The starting design is a nanobody (VHH) of 112 residues, modelled against a SAP domain-containing protein from Flavobacteriaceae.

Target sequence: MNKVYKYQTDFDQIKNICNCPQSEYFEYSEKESFRFVFSDNAHPNNFLPPAKINPKRFLSKSELERCEALGLSMYGKKSGAIDKFNDLIATFKNFKKVIGTHIAIGIIEKEDGHITDEDEITHFDMYEFKDIDLSKKFNIIEEL

Starting nanobody: EVQLVESGGGLVQAGGSLRLSCVASGITIGRGIYAWYRQPPGNERDWVATIVRSSTYYADSVKGRFTVSRDNAKNTLYLQMNSLEPEDTATYYCWDNANKIWGQGTLVTVSS

Computed backbone of the complex, before any changes:
Amino acid sequence: MNKVYKYQTDFDQIKNICNCPQSEYFEYSEKESFRFVFSDNAHPNNFLPPAKINPKRFLSKSELERCEALGLSMYGKKSGAIDKFNDLIATFKNFKKVIGTHIAIGIIEKEDGHITDEDEITHFDMYEFKDIDLSKKFNIIEEL
Amino acid sequence: EVQLVESGGGLVQAGGSLRLSCVASGITIGRGIYAWYRQPPGNERDWVATIVRSSTYYADSVKGRFTVSRDNAKNTLYLQMNSLEPEDTATYYCWDNANKIWGQGTLVTVSS
Repeated sequence: MNKVYKYQTDFDQIKNICNCPQSEYFEYSEKESFRFVFSDNAHPNNFLPPAKINPKRFLSKSELERCEALGLSMYGKKSGAIDKFNDLIATFKNFKKVIGTHIAIGIIEKEDGHITDEDEITHFDMYEFKDIDLSKKFNIIEEL
Repeated sequence: EVQLVESGGGLVQAGGSLRLSCVASGITIGRGIYAWYRQPPGNERDWVATIVRSSTYYADSVKGRFTVSRDNAKNTLYLQMNSLEPEDTATYYCWDNANKIWGQGTLVTVSS
């Protein structure tokens, strides 16, 4: 089945790597997922990937970096998100201004998009399909 | 048409208790993730509590004092508020994120 990503136009401009993002995704049915968000549930950046929030930052980056920046960062466990927050806040004082102030939980389904495999703190990237609105699937569960 | 209708607000003295209700129509409450928010006078709307299936989550300012629950037979969410403080004064809203629907709100005033 030919899947159309929400940011397919951006992916189409990454011409020199053939695997972004379609060739390296992890199979799943449903996945409980955690993401940093702001307290305002209508905040525009809650479900925008970095390359859509700050496109200029990625103009000089490699094609791989630009591809990854079109994904939504998520965690497979709340503890992984908390570990990341604790690591980053030690060196990035603007975390709550730039990244988020809360953790939200959601259950993503294979029809919502493709995901990468989890790393050691359960981080993965989510690449939404066209017409999917993940903000409808996530609710705040914790203040940072 | 999806509707959420809050009730149970009122004037209460500090240290008192209230139970808020959120009756849903057009949806089945037991199928989703629901939240309570509050808007203090002159301030932005703040997250209070979330219920996800059988799990409940609370803002730090209300942990131990507030309890969210659901009664699927009545298609109703509840927010039990104990040990109320003047800082809890707000209009309380039920929120259905899947449909992006707020209730009309119910005012809670906590006097000292």

Numbering runs sequentially along each chain, without an antibody scheme. The nanobody lies along the target's C-terminal strand, where its Trp47 and Thr50 hydrogen-bond to the backbone of target Ile140. Its CDR3 meets the short helix just before that strand, around target Ser135 and Lys136. All structures and outcomes here come from computation, not from an assay. Each variant changes the nanobody and is compared with the running best, initially the starting design.

Is the combination of p.Ile33Leu, p.Tyr57His and p.Ala98Gly neutral for binding?

Prediction: No, it is strongly detrimental. In CDR1, Ile33 rests against target Asn139, while leucine also reaches target Lys137 and Phe138. His57 keeps the tyrosine's contact with target Ile141, and position 98 still only grazes target Lys136. These contacts do not explain the drop, though glycine may loosen CDR3.

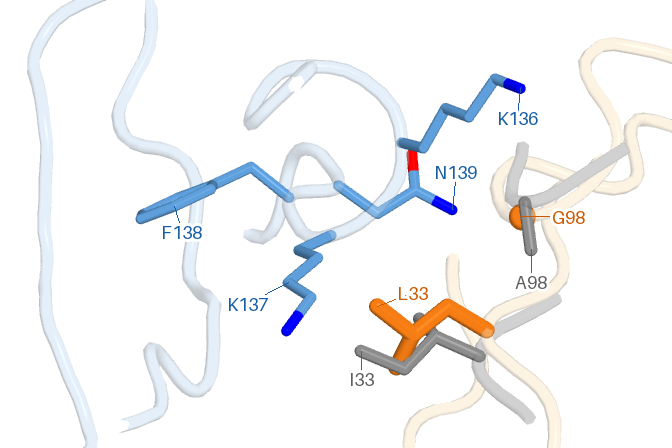
Changes p.Ile33Leu and p.Ala98Gly near target Lys136 to Asn139, with old side chains gray, new ones orange and target residues blue. Here and below, any dashes link polar atoms that lie close in one sampled model; a bond that most other predictions lack is treated as absent in the text.

Do p.Ile33Val, p.Tyr34Phe and p.Asn97Asp together damage the interface?

Prediction: Yes, binding likely suffers badly, and no reliable pose emerges. Asn97 in CDR3 had hydrogen-bonded to the backbone of target Ser135 and Phe138. Aspartate lacks the amide's donor group, a plausible cause, but the two CDR1 changes could also contribute.

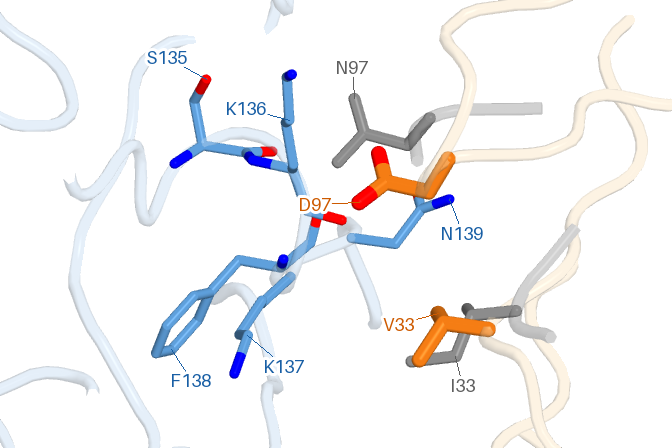
Changes p.Asn97Asp and p.Ile33Val beside target Ser135 to Asn139.

Do p.Tyr34Gln, p.Val52Ile and p.Ala98Asp give the target a stronger partner?

Prediction: No, a weaker one. Ile52 in CDR2 packs against target Ile105 and Ile107, where valine only brushed the former, and positions 34 and 98 remain peripheral. However, Asp60 loses its hydrogen bond to target Glu143, and Lys100 loses one to target Ser135. The added packing may come at the cost of fit elsewhere.

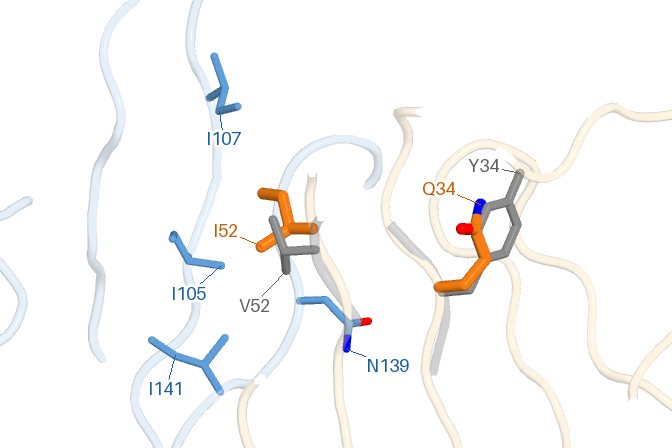
Changes p.Val52Ile and p.Tyr34Gln with target Ile105, Ile107, Asn139 and Ile141.

Does p.Lys100Gln improve binding, or is it a liability?

Prediction: It improves binding. Lys100 in CDR3 hydrogen-bonded to target Ser135 and lay against target Lys136, and glutamine keeps only the latter contact. Removing a positive charge beside another lysine may be worth more than the lost bonds. This variant becomes the running best.

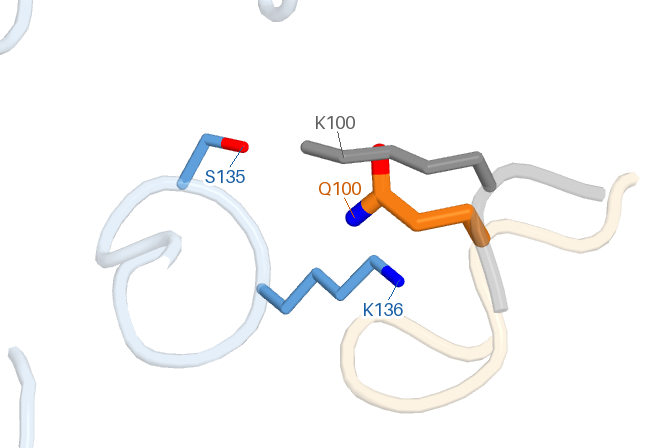
Change p.Lys100Gln beside target Ser135 and Lys136.

Is p.Tyr57His alone a neutral change?

Prediction: Yes, neutral. Either ring at this CDR2 position packs against target Ile141, so the smaller one appears sufficient. The running best keeps tyrosine.

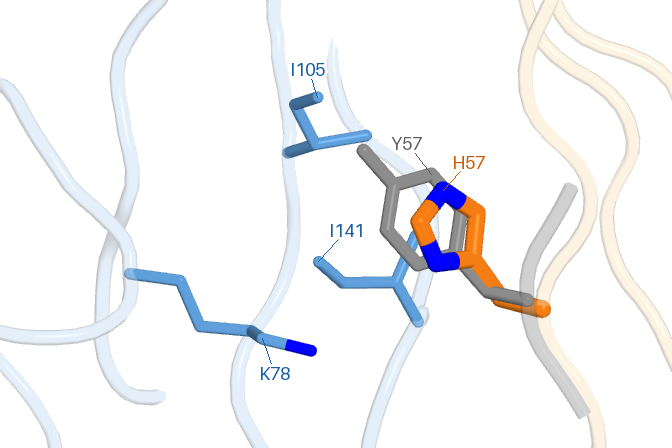
Change p.Tyr57His with target Lys78, Ile105 and Ile141.

Does p.Ile33Ser damage the interface?

Prediction: No, binding likely holds. Serine only skims target Asn139, where isoleucine packed. Thr50 also loses contacts with target Asn139 and Ile141, and Val52 its packing on target Ile105, yet the losses carry no evident cost. The running best is unchanged.

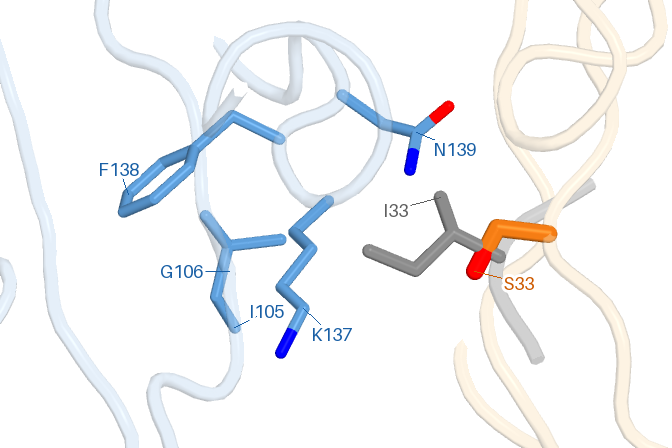
Change p.Ile33Ser with target Ile105, Gly106 and Lys137 to Asn139.

Do p.Ala35His, p.Thr50Phe and p.Ala59Arg make a stronger partner than the running best?

Prediction: No, a far weaker one, with no dependable placement. Thr50 in CDR2 had hydrogen-bonded to target Asn139 and the Ile140 backbone, and phenylalanine has no hydroxyl to offer. Both alanines sat at the edge of contact, near target Asn139 and Glu143 respectively. Three larger side chains may crowd the strand, but their effects cannot be separated.

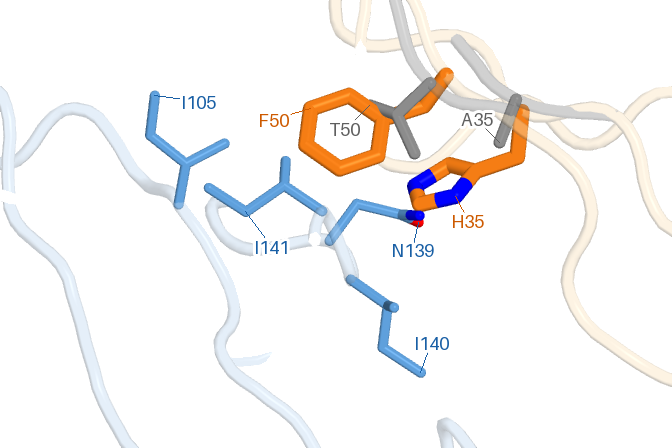
Changes p.Thr50Phe and p.Ala35His, laid onto the earlier design's pose, with target Ile105 and Asn139 to Ile141.

Do p.Ile33Phe, p.Arg53Asn and p.Trp95Thr improve binding, or are they a liability?

Prediction: They are a large liability. Phe33 still leans on target Asn139, but Asn53 gives up the arginine's salt bridge to target Glu30 and packing on target Ile107. Thr95 forfeits the tryptophan's hydrogen bond to target Asn139, while Tyr37 and Thr50 lose bonds too. Shortening two long side chains plausibly removes support across the interface.

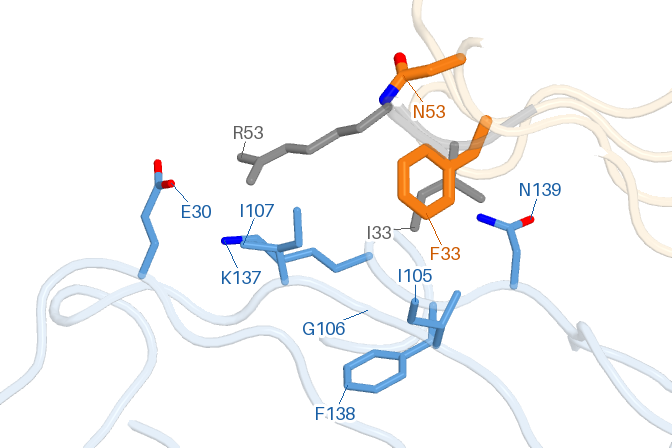
Changes p.Ile33Phe and p.Arg53Asn with target Glu30, Ile105 to Ile107 and Lys137 to Asn139.

Is p.Asn97Phe neutral as far as binding goes?

Prediction: No, it is severely detrimental, leaving the pose uncertain. In the running best, Asn97 hydrogen-bonds to the backbone of target Ser135, Lys136 and Phe138. A bulky, nonpolar ring cannot make those bonds, which suggests that the amide is an anchor.

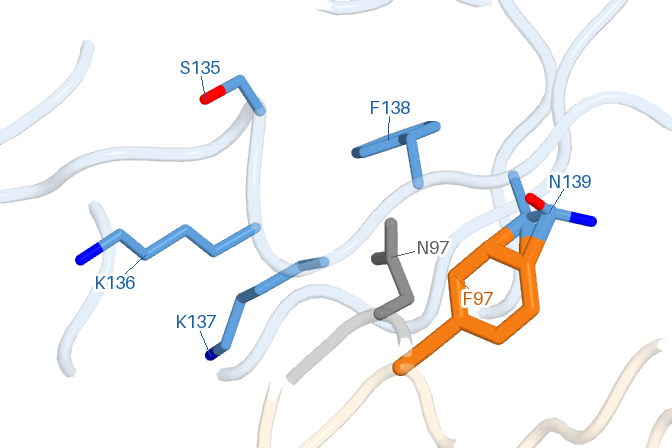
Change p.Asn97Phe beside target Ser135 to Asn139.

Do p.Ile33Ser, p.Tyr34Arg and p.Tyr57His together damage the interface?

Prediction: No, they likely benefit binding, and all three enter the running best. Ser33 now hydrogen-bonds to target Asn139 through both backbone and side chain. Arg34 grazes that residue, and His57 stays on target Ile141. Tyr37 and Trp102 gain packing on target Asn41, while Trp47, Thr50 and Val52 each shed a contact. Since the serine and histidine were each neutral alone, arginine may help them settle, but it is never tested by itself.

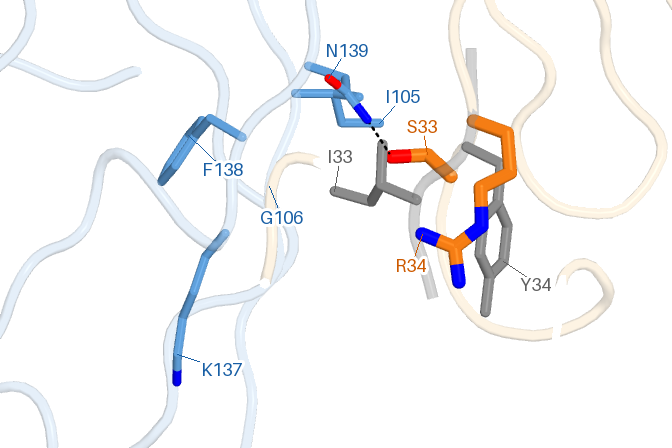
Changes p.Ile33Ser and p.Tyr34Arg with target Ile105, Gly106 and Lys137 to Asn139.

Does the reversal p.Ser33Ile give the target a stronger partner?

Prediction: No, a much weaker one. Isoleucine touches target Asn139 but makes neither hydrogen bond, and Trp102 loses its packing on target Asn41. Serine therefore matters in this setting, although the same exchange was neutral earlier. Its value seems to depend on surroundings that let those bonds form.

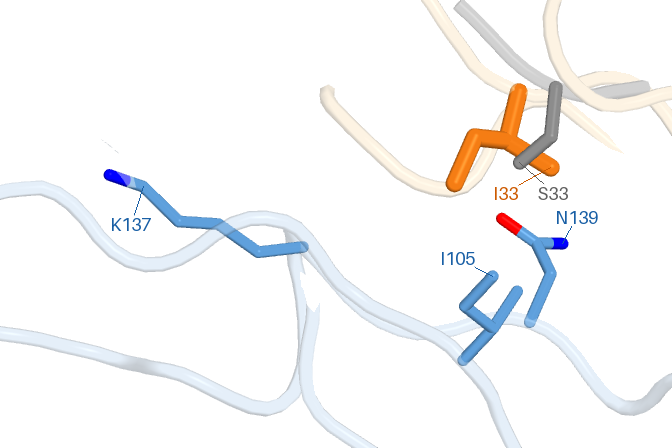
Change p.Ser33Ile with target Ile105, Lys137 and Asn139.

Does p.Asn97Arg improve binding, or is it a liability?

Prediction: It is a major liability, and the nanobody finds no convincing pose. Arginine can donate hydrogen bonds, but is probably too long to reproduce the asparagine's bonds to the backbone of target Lys136 and Phe138. It also brings positive charge toward the target's lysines.

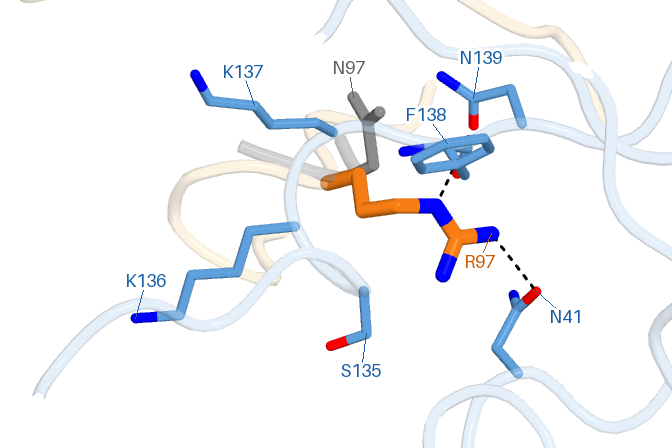
Change p.Asn97Arg with target Asn41 and Ser135 to Asn139.

Is the combination of p.Arg34Gln, p.Arg53Lys and p.Ala98Ser neutral?

Prediction: No, it is very detrimental. Gln34 loses the light touch on target Asn139, while positions 53 and 98 still just brush target Ile107 and Lys136. Asn97 gains hydrogen bonds, but Ser33 loses its backbone bond to target Asn139, and Trp47 its bond to target Ile140. This fits a supporting role for Arg34 without isolating it.

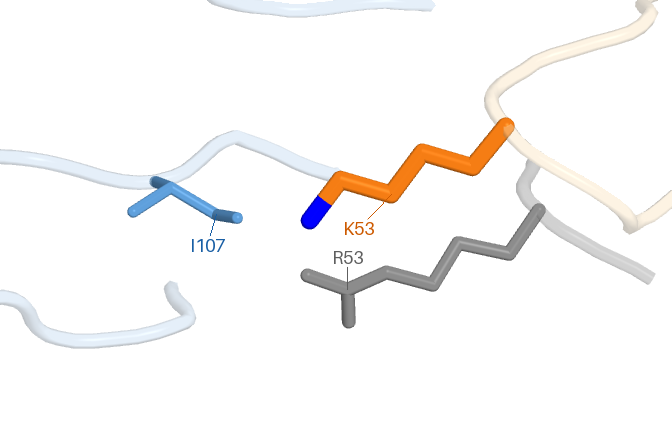
Change p.Arg53Lys beside target Ile107.

Do p.Arg31Lys, p.Thr56Glu and p.Tyr58Phe damage the interface?

Prediction: No, they likely benefit binding, and the running best takes all three. None of these CDR1 and CDR2 positions touches the target steadily, before or after. Val52 regains its packing on target Ile105, so the gain may be indirect, through loop shape.

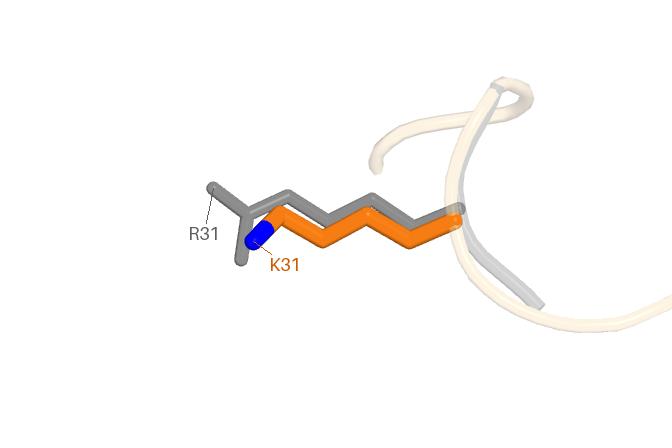
Change p.Arg31Lys, with no target residue close enough to be drawn.

Does p.Val52Ile alone make a stronger partner than the running best?

Prediction: No, a weaker one. Both side chains pack against target Ile105, so the contacts offer no explanation. The extra carbon may fit poorly, consistent with the earlier weaker variant that carried it.

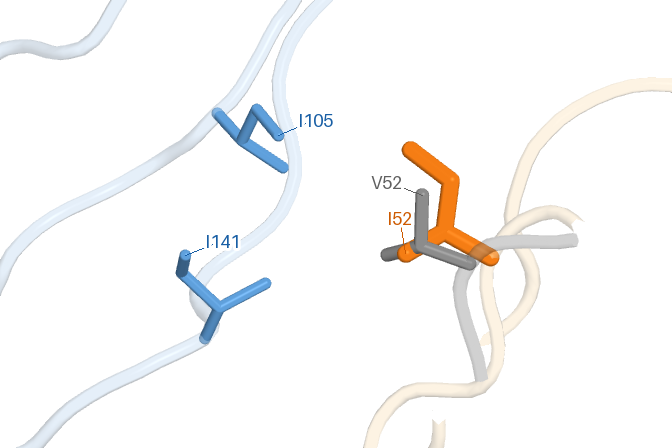
Change p.Val52Ile with target Ile105 and Ile141.

Do p.Ser33Tyr, p.Ala59Tyr and p.Asn97Glu improve binding, or are they a liability?

Prediction: They are a serious liability, with no trustworthy pose. The variant replaces both the serine bonded to target Asn139 and the asparagine bonded to the target backbone, and adds bulk near target Glu143. Any of these could contribute.

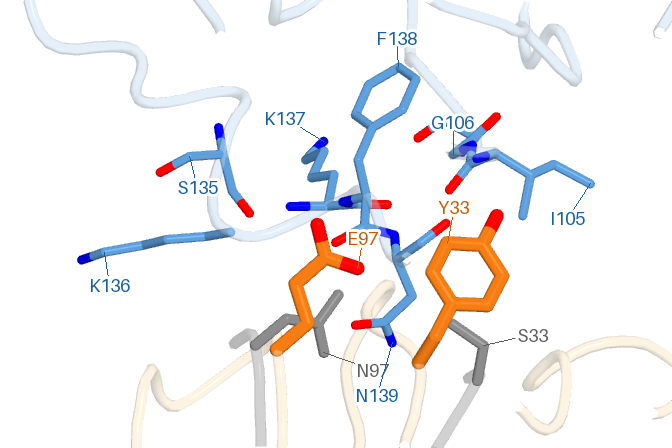
Changes p.Asn97Glu and p.Ser33Tyr, laid onto the earlier design's pose, with target Ile105 to Ile107 and Ser135 to Asn139.

The best design overall carries p.Arg31Lys, p.Ile33Ser, p.Tyr34Arg, p.Thr56Glu, p.Tyr57His, p.Tyr58Phe and p.Lys100Gln. It is predicted to bind far better than the start, with a confidently modelled interface.

Final nanobody: EVQLVESGGGLVQAGGSLRLSCVASGITIGKGSRAWYRQPPGNERDWVATIVRSSEHFADSVKGRFTVSRDNAKNTLYLQMNSLEPEDTATYYCWDNANQIWGQGTLVTVSS

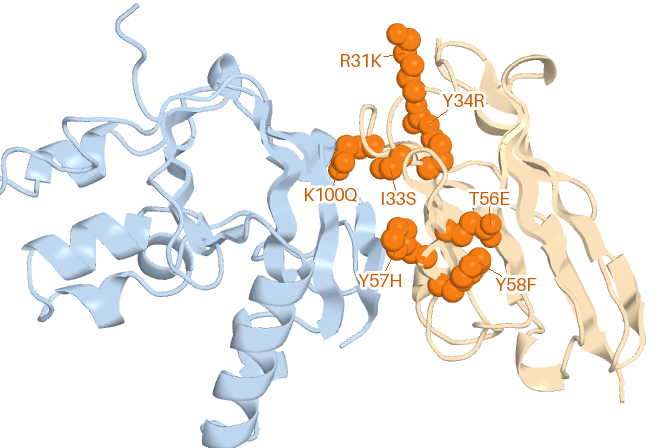
The whole final complex, with the target pale blue, the nanobody pale orange and side chains that differ from the start as orange spheres.

For this target, the predictions favor precise hydrogen bonding along the C-terminal strand and the residues leading into it. The nanobody's Asn97 supplies a compact amide for the backbone of target Lys136 and Phe138, while Trp47 and Thr50 bond to the backbone of target Ile140. Small, polar Ser33 suits target Asn139 when accompanied by Arg34 and His57, and uncharged Gln100 is preferred to lysine beside target Lys136.

Around these bonds, the favored design places valine at 52 against target Ile105, a tyrosine or histidine ring at 57 against target Ile141, and aromatic Tyr37 and Trp95 against target Asn41. Its Arg53 forms a salt bridge with target Glu32. The predictions argue against replacing Asn97, enlarging Val52 or restoring isoleucine at 33 in this setting. Less certainly, because the changes came in groups, they also discourage bulk at 35, 50 and 59 and shorter side chains at 53 and 95.